# Side-chain substitutions in a minibinder against a LemA family protein

The target is a LemA family protein from Verrucomicrobiota, possibly a single domain of it: MALLFLSLVINVGLAYQYVKLARMARQGASEILALNERVAAANRDRAVLQALALESIKYAATNREMLRAISPFFPTFQRLGINVNTNPPAGQRPNPSRP

The starting design is a 94-residue minibinder: SEEEEKDEMIMVLLEFALPVFKVLKKHDPKLLSKMVKKIKELHPELGKIFEVLIETGNVEEAEKLFVELLKKNGFSEKAIEKERKNFQEIAALL

Modelled complex:
């Protein structure tokens, strides 16, 4: 009698803990999906900025007004990790790293 | 911070795109239209904002769409109000 009752209590306790763990795992999966969606959105914004930067730099090769308009943004592009392949005759050099 | 970087990316998009569009509108409107279409392919909601600004000149509608984009991306009300004011200032330069 006592051993069967103790076994029942232990099994009910383990089932309860299993349900709590399953809930925590489900919450974690939901948080990961939300983070992945935020990362995907950030990558879209980066792709737009990179497309704009590349096209405007290409146009700036033949238009001084465009070059003047985009020049202040080069340090910002490096800080944001936007890869622009530029070949300026007297442009700023990118800082290769910053501790 | 990740939220500060996200806010900065959207703001840089606006601050960079609008002067670029101003120069292209003056010198090469066909390229401007092509770039707006490319942006719409990559990011339909952002492309709509730029389309409204450039092709209709309706800053108020574009601002509404911009606020809606920020809300969809999970920005706080404080951040939305800050970026809405920045949008107004930048758009006035066009």
């Amino acid at each position: 009698m006592a051993l069967l009752f103790l076994s029942l209590v232990i099994n009910v306790g383990l089932a309860y803990q299993y349900v709590k763990l399953a809930r925590m795992a489900r919450q974690g999966a939901s948080e990961i999906l939300a983070l992945n969606e935020r990362v995907a959105a950030a990558n879209r914004d980066r792709a737009v900025l990179q497309a704009l930067a590349l096209e405007s730099i290409k146009y700036a090769a033949t238009n001084r007004e465009m070059l003047r308009a985009i020049s202040p943004f080069f340090p910002t592009f490096q800080r944001l990790g936007i890869n622009v392949n530029t070949n300026p005759p007297a442009g700023q050099r990118p800082n290769p790293s910053r501790p | 911070s990740e939220e500060e970087e996200k806010d900065e990316m959207i703001m840089v998009l606006l601050e960079f795109a609008l002067p670029v569009f101003k120069v292209l509108k003056k010198h090469d409107p066909k390229l401007l239209s092509k770039m707006v279409k490319k942006i719409k392919e990559l990011h339909p909601e952002l492309g709509k904002i730029f389309e409204v600004l450039i092709e209709t000149g309706n800053v108020e509608e574009a601002e509404k769409l911009f606020v809606e984009l920020l809300k969809k991306n999970g920005f706080s009300e404080k951040a939305i109000e800050k970026e809405r004011k920045n949008f107004q200032e930048i758009a006035a330069l066009l």

The site is largely helical. Target residues V48, L49, L52, I70, F73, F77 and L80 form a nonpolar surface, with R44, D45 and R46 toward one end and Y59, E65 and M66 toward the other. The binder lays helix 1 along this surface, while helix 2 follows the target from A47 to Y59.

All structures and outcomes here are computed, and no experiment supports the statements about binding. Each round modifies the best design so far. Residues belong to the binder unless identified as the target's.

## Round 1: L13→I and D28→F

Together, L13→I and D28→F are predicted to destabilize the complex and are discarded. I13, in helix 1, keeps leucine's contacts with target D45, V48 and L49. In the loop after that helix, D28 rests against target Y59, whereas F28 meets target N63. L24 also loses target Y59, so poorer packing around this tyrosine may contribute.

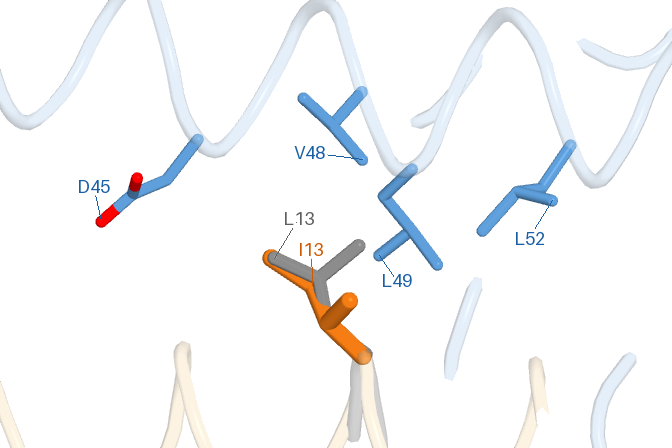
L13→I beside target D45, V48, L49 and L52, with the old side chain gray, the new one orange and the target blue. Only one of the repeated predictions is pictured each time, with dashes for its possible hydrogen bonds; the text follows the consensus of the predictions, so the two can differ.

## Round 2: L42→I and L69→Y

With L42→I and L69→Y, predicted affinity rises, and both are carried forward. I42, in helix 2, covers target A47 and V48 as leucine does. In helix 4, L69 has no lasting contact, but the longer tyrosine hydrogen-bonds to target D45. Pairing a hydroxyl with a carboxylate plausibly explains the gain, although neither substitution is tested alone.

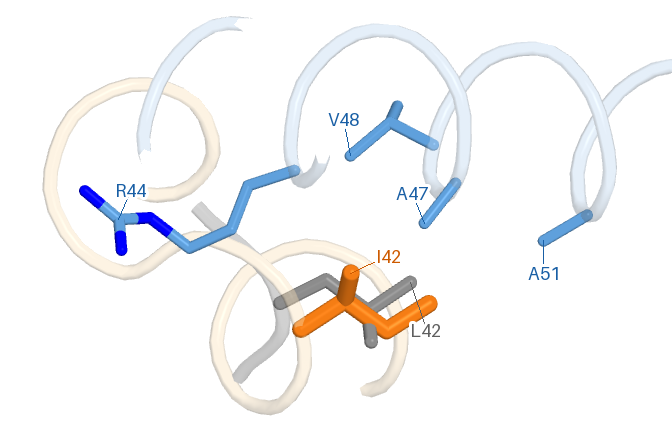
L42→I with target R44, A47, V48 and A51.

## Round 3: E8→V and H27→I

The variant carrying E8→V and H27→I is less likely to bind, by the model, and is dropped. Near opposite ends of helix 1, E8 forms a salt bridge with target R79 and H27 a hydrogen bond with target E65. Their branched, nonpolar replacements only graze the surface. D28 also loses target Y59, and M35 target L52, so the cost may be cumulative.

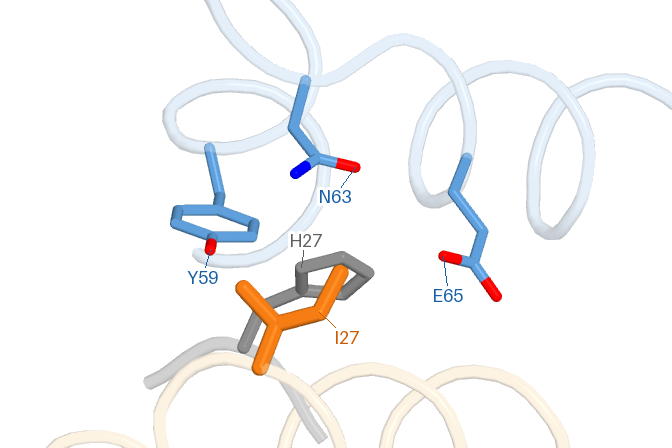
H27→I with target Y59, N63 and E65.

## Round 4: A17→G, L31→Q and M35→Y

After A17→G, L31→Q and M35→Y, the modelled interface deteriorates, and the round 2 design stands. In helix 2, Y35 gains hydrogen bonds to the backbone of target E55 and S56 but gives up methionine's packing against target L52. Q31 largely loses leucine's contact with target Y59. Position 17 only brushes target L52 either way, though glycine may loosen helix 1. The new polar bonds apparently fail to compensate.

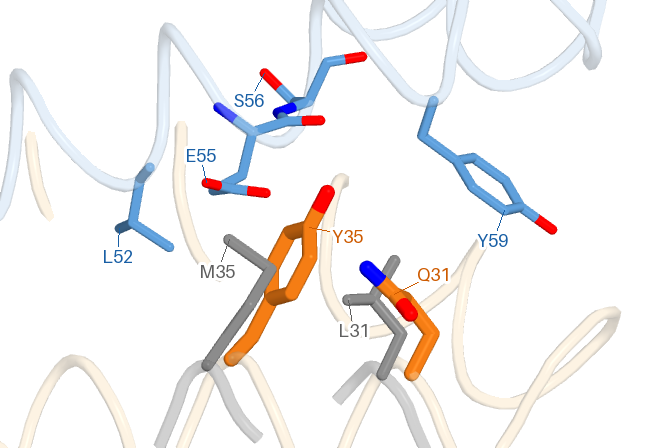
M35→Y and L31→Q with target L52, E55, S56 and Y59.

## Round 5: K6→R and D28→N

The pair K6→R and D28→N is predicted to be neutral and is not retained. N28 lies against target Y59 just as aspartate does, suggesting that this contact needs no charge. K6 skims target A42, while R6 sits near the like charge of target R38, with no evident net penalty.

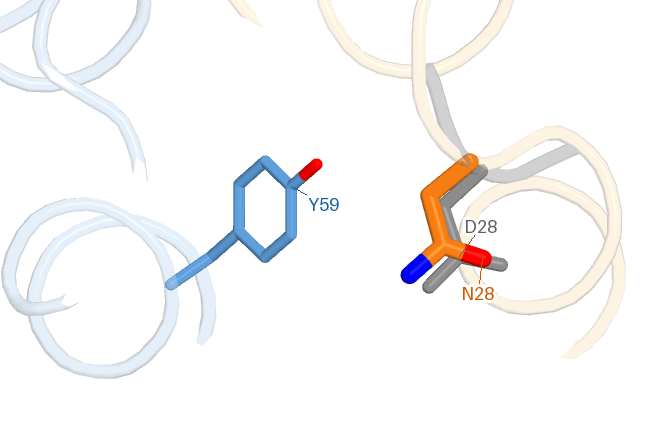
D28→N with target Y59.

## Round 6: M9→K and V12→G

Predicted affinity falls with M9→K and V12→G, so both are rejected. In helix 1, M9 packs against target R46, L49 and L80, and V12 against target T76 and L80. Neither replacement holds a steady contact, and the salt bridge from E8 to target R79 disappears. Lysine probably suits a nonpolar patch beside an arginine poorly, and glycine has no side chain to fill the space.

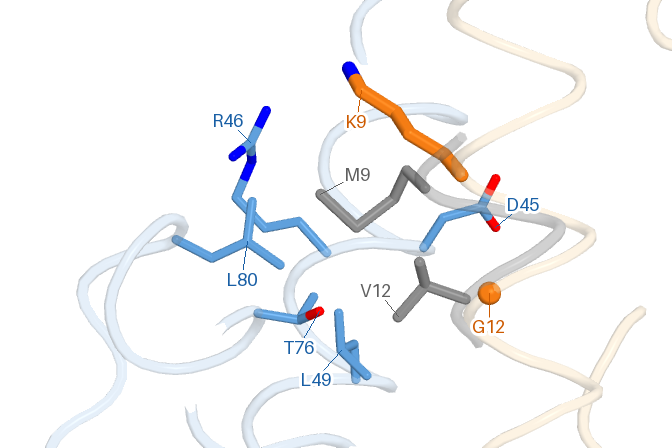
M9→K and V12→G with target D45, R46, L49, T76 and L80.

## Round 7: V12→L, F16→S and L24→F

Combining V12→L, F16→S and L24→F is predicted to destabilize the complex severely, and none is kept. F16 sits among target L49, L52, A53, I70, F73 and F77, of which serine reaches only the phenylalanines. F21 and I39 also lose target L52. Although L12 and F24 both broaden their contacts, removing the ring from this hydrophobic pocket probably dominates the result.

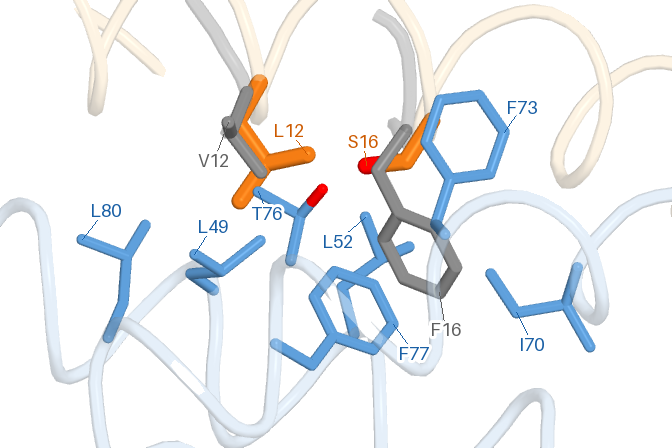
F16→S and V12→L with target L49, L52, I70, F73, T76, F77 and L80.

## Round 8: M9→L and N73→I

M9→L with N73→I leaves predicted affinity about the same, and the best design so far is unchanged. L9 touches target D45 and R46 but lacks methionine's reach to target L49 and L80. In helix 4, I73 settles against target A41, which asparagine scarcely meets. A small loss and a small gain may cancel.

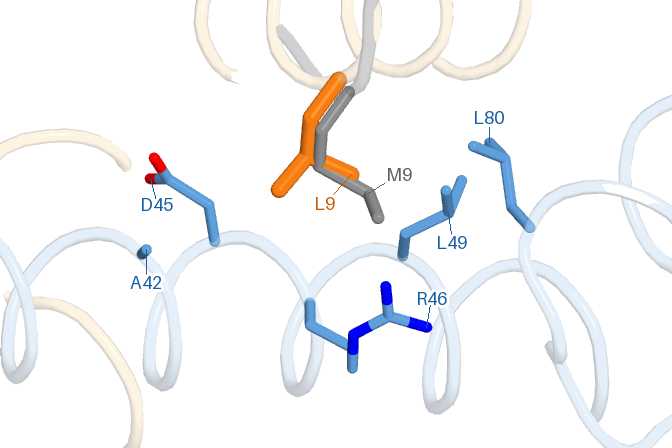
M9→L with target A42, D45, R46, L49 and L80.

## Round 9: M9→F, P19→K and V59→T

With M9→F, P19→K and V59→T, the modelled interface improves, and all three join the best design so far. F9 retains methionine's contacts with target R46, L49 and L80 and adds target D45 and I82, suggesting that a broad ring fills this patch better. P19 hardly reaches target A69, whereas K19 lies against target F73, and removing proline may also regularize helix 1. Position 59 stays out of contact. The gain cannot be assigned to any one substitution.

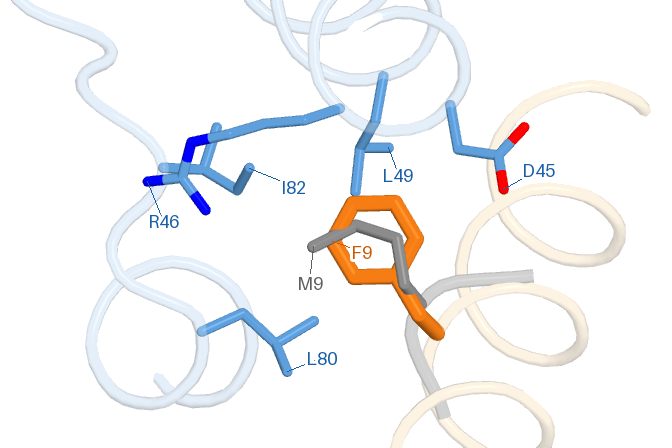
M9→F with target D45, R46, L49, L80 and I82.

## Round 10: K6→R and I10→M

Introducing K6→R and I10→M is predicted to be beneficial, and both are adopted. The contacts do not explain why. Neither lysine nor arginine at position 6 steadily engages the target, and position 10 only brushes target D45 before and after.

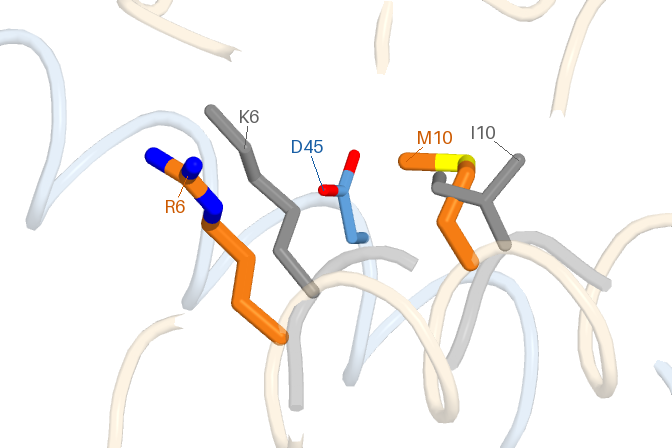
I10→M and K6→R with target D45.

## Round 11: L13→Y and H43→Q

When L13→Y accompanies H43→Q, predicted affinity falls sharply, and the round 10 design stands. Y13 keeps leucine's neighbours, target D45, V48 and L49. In the loop after helix 2, Q43 preserves histidine's hydrogen bond to target D45 and adds one to target R44, but loses packing against target D45 and V48. A salt bridge from K38 to target E55 also goes. Tyrosine may be too bulky or polar for its slot, though the contacts alone do not account for so large a loss.

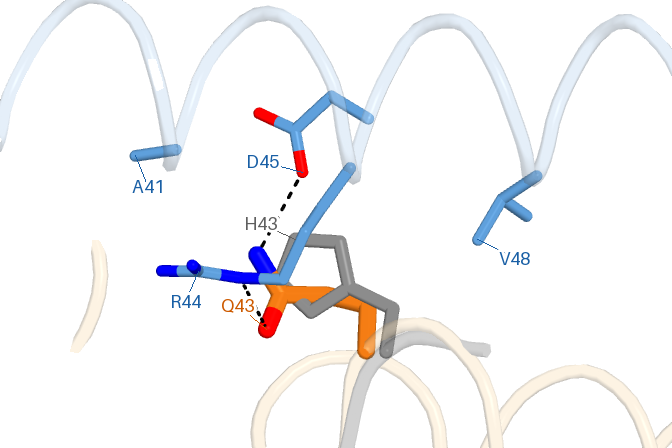
H43→Q with target A41, R44, D45 and V48.

## Round 12: H27→N, L31→K and H43→S

The set H27→N, L31→K and H43→S is predicted to be neutral and is not carried forward. N27 maintains the hydrogen bond to target E65, and K31 still leans on target Y59, presumably through its aliphatic stem. S43 loses histidine's packing and its hydrogen bond to target D45. New packing of L46 against target V48, and of Y69 against target D45, may make up the difference.

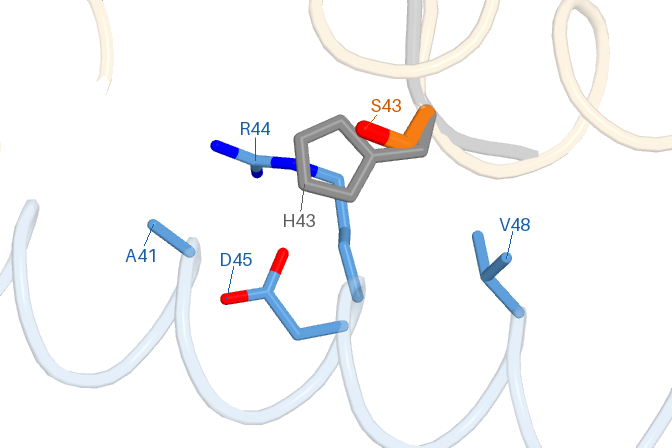
H43→S with target A41, R44, D45 and V48.

## Round 13: V23→A and L24→K

V23→A and L24→K together make the design less likely to bind, by the model, and are set aside. The shorter A23 keeps target M66 but loses target E65. K24 preserves leucine's contacts with target Y59 and M66 and adds a salt bridge to target E55. That ion pair may not repay the lost packing and the cost of placing a charge among nonpolar groups.

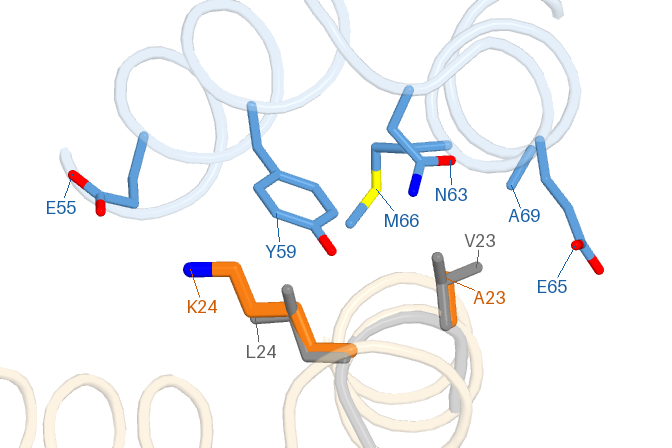
L24→K and V23→A with target E55, Y59, E65 and M66.

## Round 14: K25→E and H27→L

With K25→E and H27→L, the modelled interface holds steady, and neither is adopted. Position 25 has no regular target partner with either charge. L27 replaces the hydrogen bond to target E65 with packing against the same residue, which suggests that the bond is dispensable.

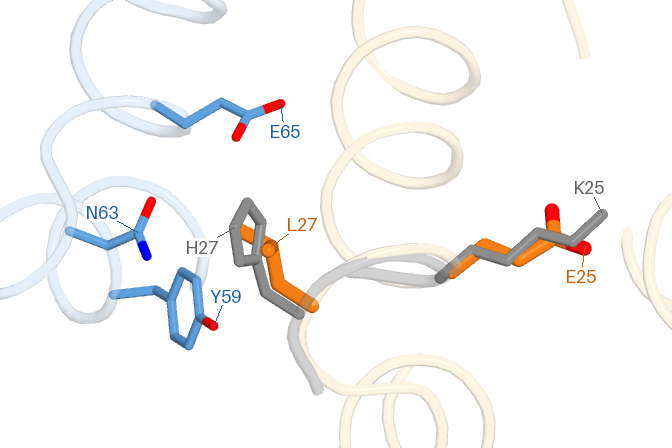
H27→L and K25→E with target Y59, N63 and E65.

## Round 15: E15→K, H43→S and N73→S

The combination of E15→K, H43→S and N73→S is predicted to be deleterious and is dropped. K15 rests on target F73 as glutamate does. S43 hydrogen-bonds to target D45 but lacks the ring's packing against target R44, D45 and V48, while S73 loses asparagine's glancing contacts. Because S43 is tolerated in round 12, the charge reversal at position 15 or the combined losses may be responsible.

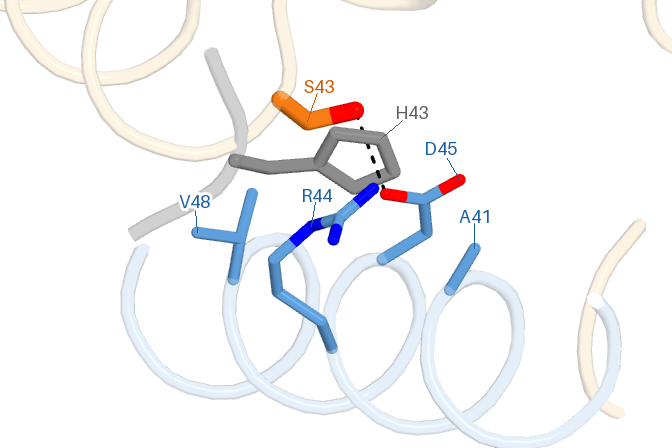
H43→S with target A41, R44, D45 and V48.

## Round 16: F9→Q and I39→F

F9→Q paired with I39→F is predicted to destabilize the complex, so F9 and I39 remain. Q9 hydrogen-bonds to the backbone of target A42 and still touches target R46, but abandons target D45, L49, L80 and I82. F39 covers target V48 and L52 much as isoleucine does. Lost nonpolar packing at position 9 is the likelier cause.

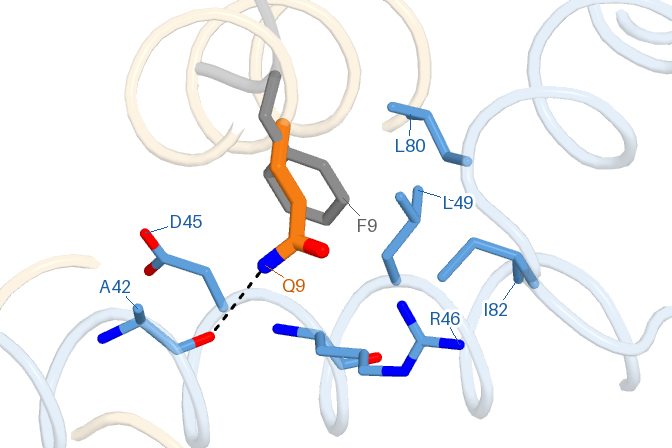
F9→Q with target A42, D45, R46, L49, L80 and I82.

## Round 17: L24→F and Y69→I

Following L24→F and Y69→I, the modelled interface deteriorates, and both are rejected. F24 meets the same partners as leucine, target Y59 and M66. Isoleucine at position 69 cannot supply the hydrogen bond to target D45 and falls out of contact. This fits the reading of round 2, although K38 also loses target E55 and H43 loses target V48.

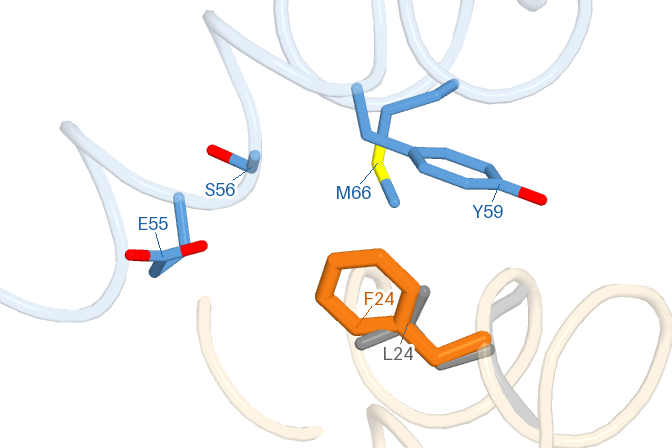
L24→F with target E55, S56, Y59 and M66.

## Round 18: E8→Q and I42→Y

The design with E8→Q and I42→Y is about as likely to bind as before, by the model, and is not kept. Q8 gives up the salt bridge to target R79, which suggests that this ion pair contributes little. Y42 covers target A47 and V48 as isoleucine does, so the position appears to have room for a ring.

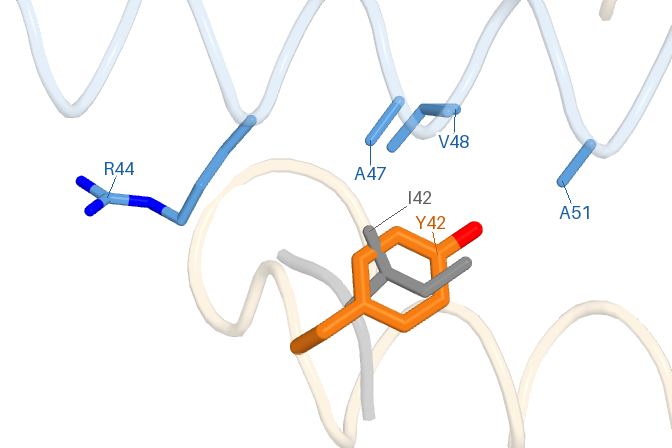
I42→Y with target R44, A47, V48 and A51.

## Round 19: V12→W and F16→W

Jointly, V12→W and F16→W are predicted to be strongly deleterious and are discarded. W12 adds target F73 and F77 to valine's contacts, and W16 adds target F74 to phenylalanine's, so lost contacts cannot explain the result. Both indoles press on target F73 and F77 from successive helical turns and may overcrowd the pocket.

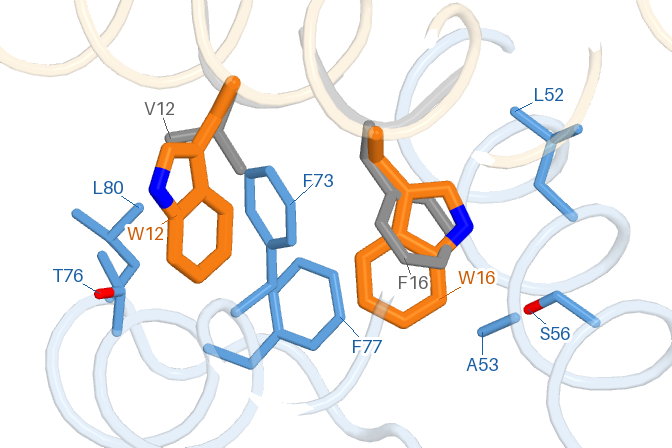
F16→W and V12→W with target L52, A53, F73, T76, F77 and L80.

## The final design

The best design overall comes from round 10 and carries K6→R, M9→F, I10→M, P19→K, L42→I, V59→T and L69→Y. Its interface is modelled with confidence, and it is predicted to be far more likely to bind than the starting design.

Its sequence is: SEEEERDEFMMVLLEFALKVFKVLKKHDPKLLSKMVKKIKEIHPELGKIFEVLIETGNTEEAEKLFVEYLKKNGFSEKAIEKERKNFQEIAALL

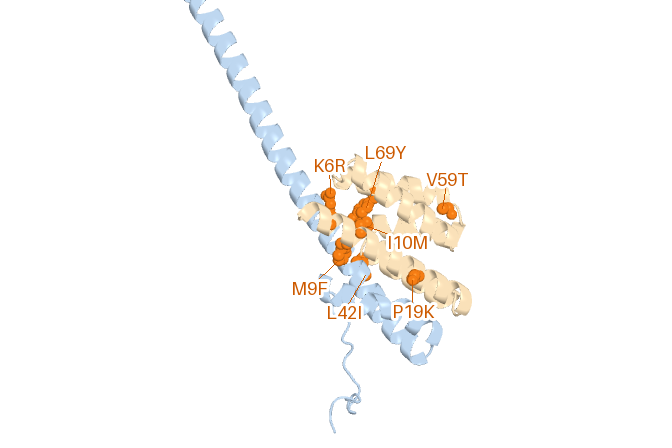
The final complex, with the target pale blue, the binder pale orange and side chains that differ from the start as orange spheres.

## What this target wants from a binder

The predictions favor a helix with a closely fitted hydrophobic face, though each preference is inferred from combined substitutions. Phenylalanine at position 16 fills the pocket around target L49, L52, F73 and F77, and phenylalanine at position 9 spans target R46 to L80 and I82. Between them, the favored residues are a compact valine at 12 and leucine at 13. V20, V23, L24 and L31 extend the packing toward target Y59 and M66, while M35, I39 and I42 cover the stretch around target V48 and L52.

Among polar contacts, the predictions favor tyrosine at position 69 as a hydrogen-bond donor to target D45, with H43 alongside. They are more permissive at the edges, accepting glutamine at 8, asparagine or leucine at 27 and tyrosine at 42.

They weigh against lysine or glutamine at 9, glycine at 12, serine at 16 and lysine at 24, even where a hydrogen bond or salt bridge is gained. The largest predicted losses accompany size changes in the central positions 12, 13 and 16, whether the pocket is emptied or given the extra bulk of tyrosine or paired tryptophans.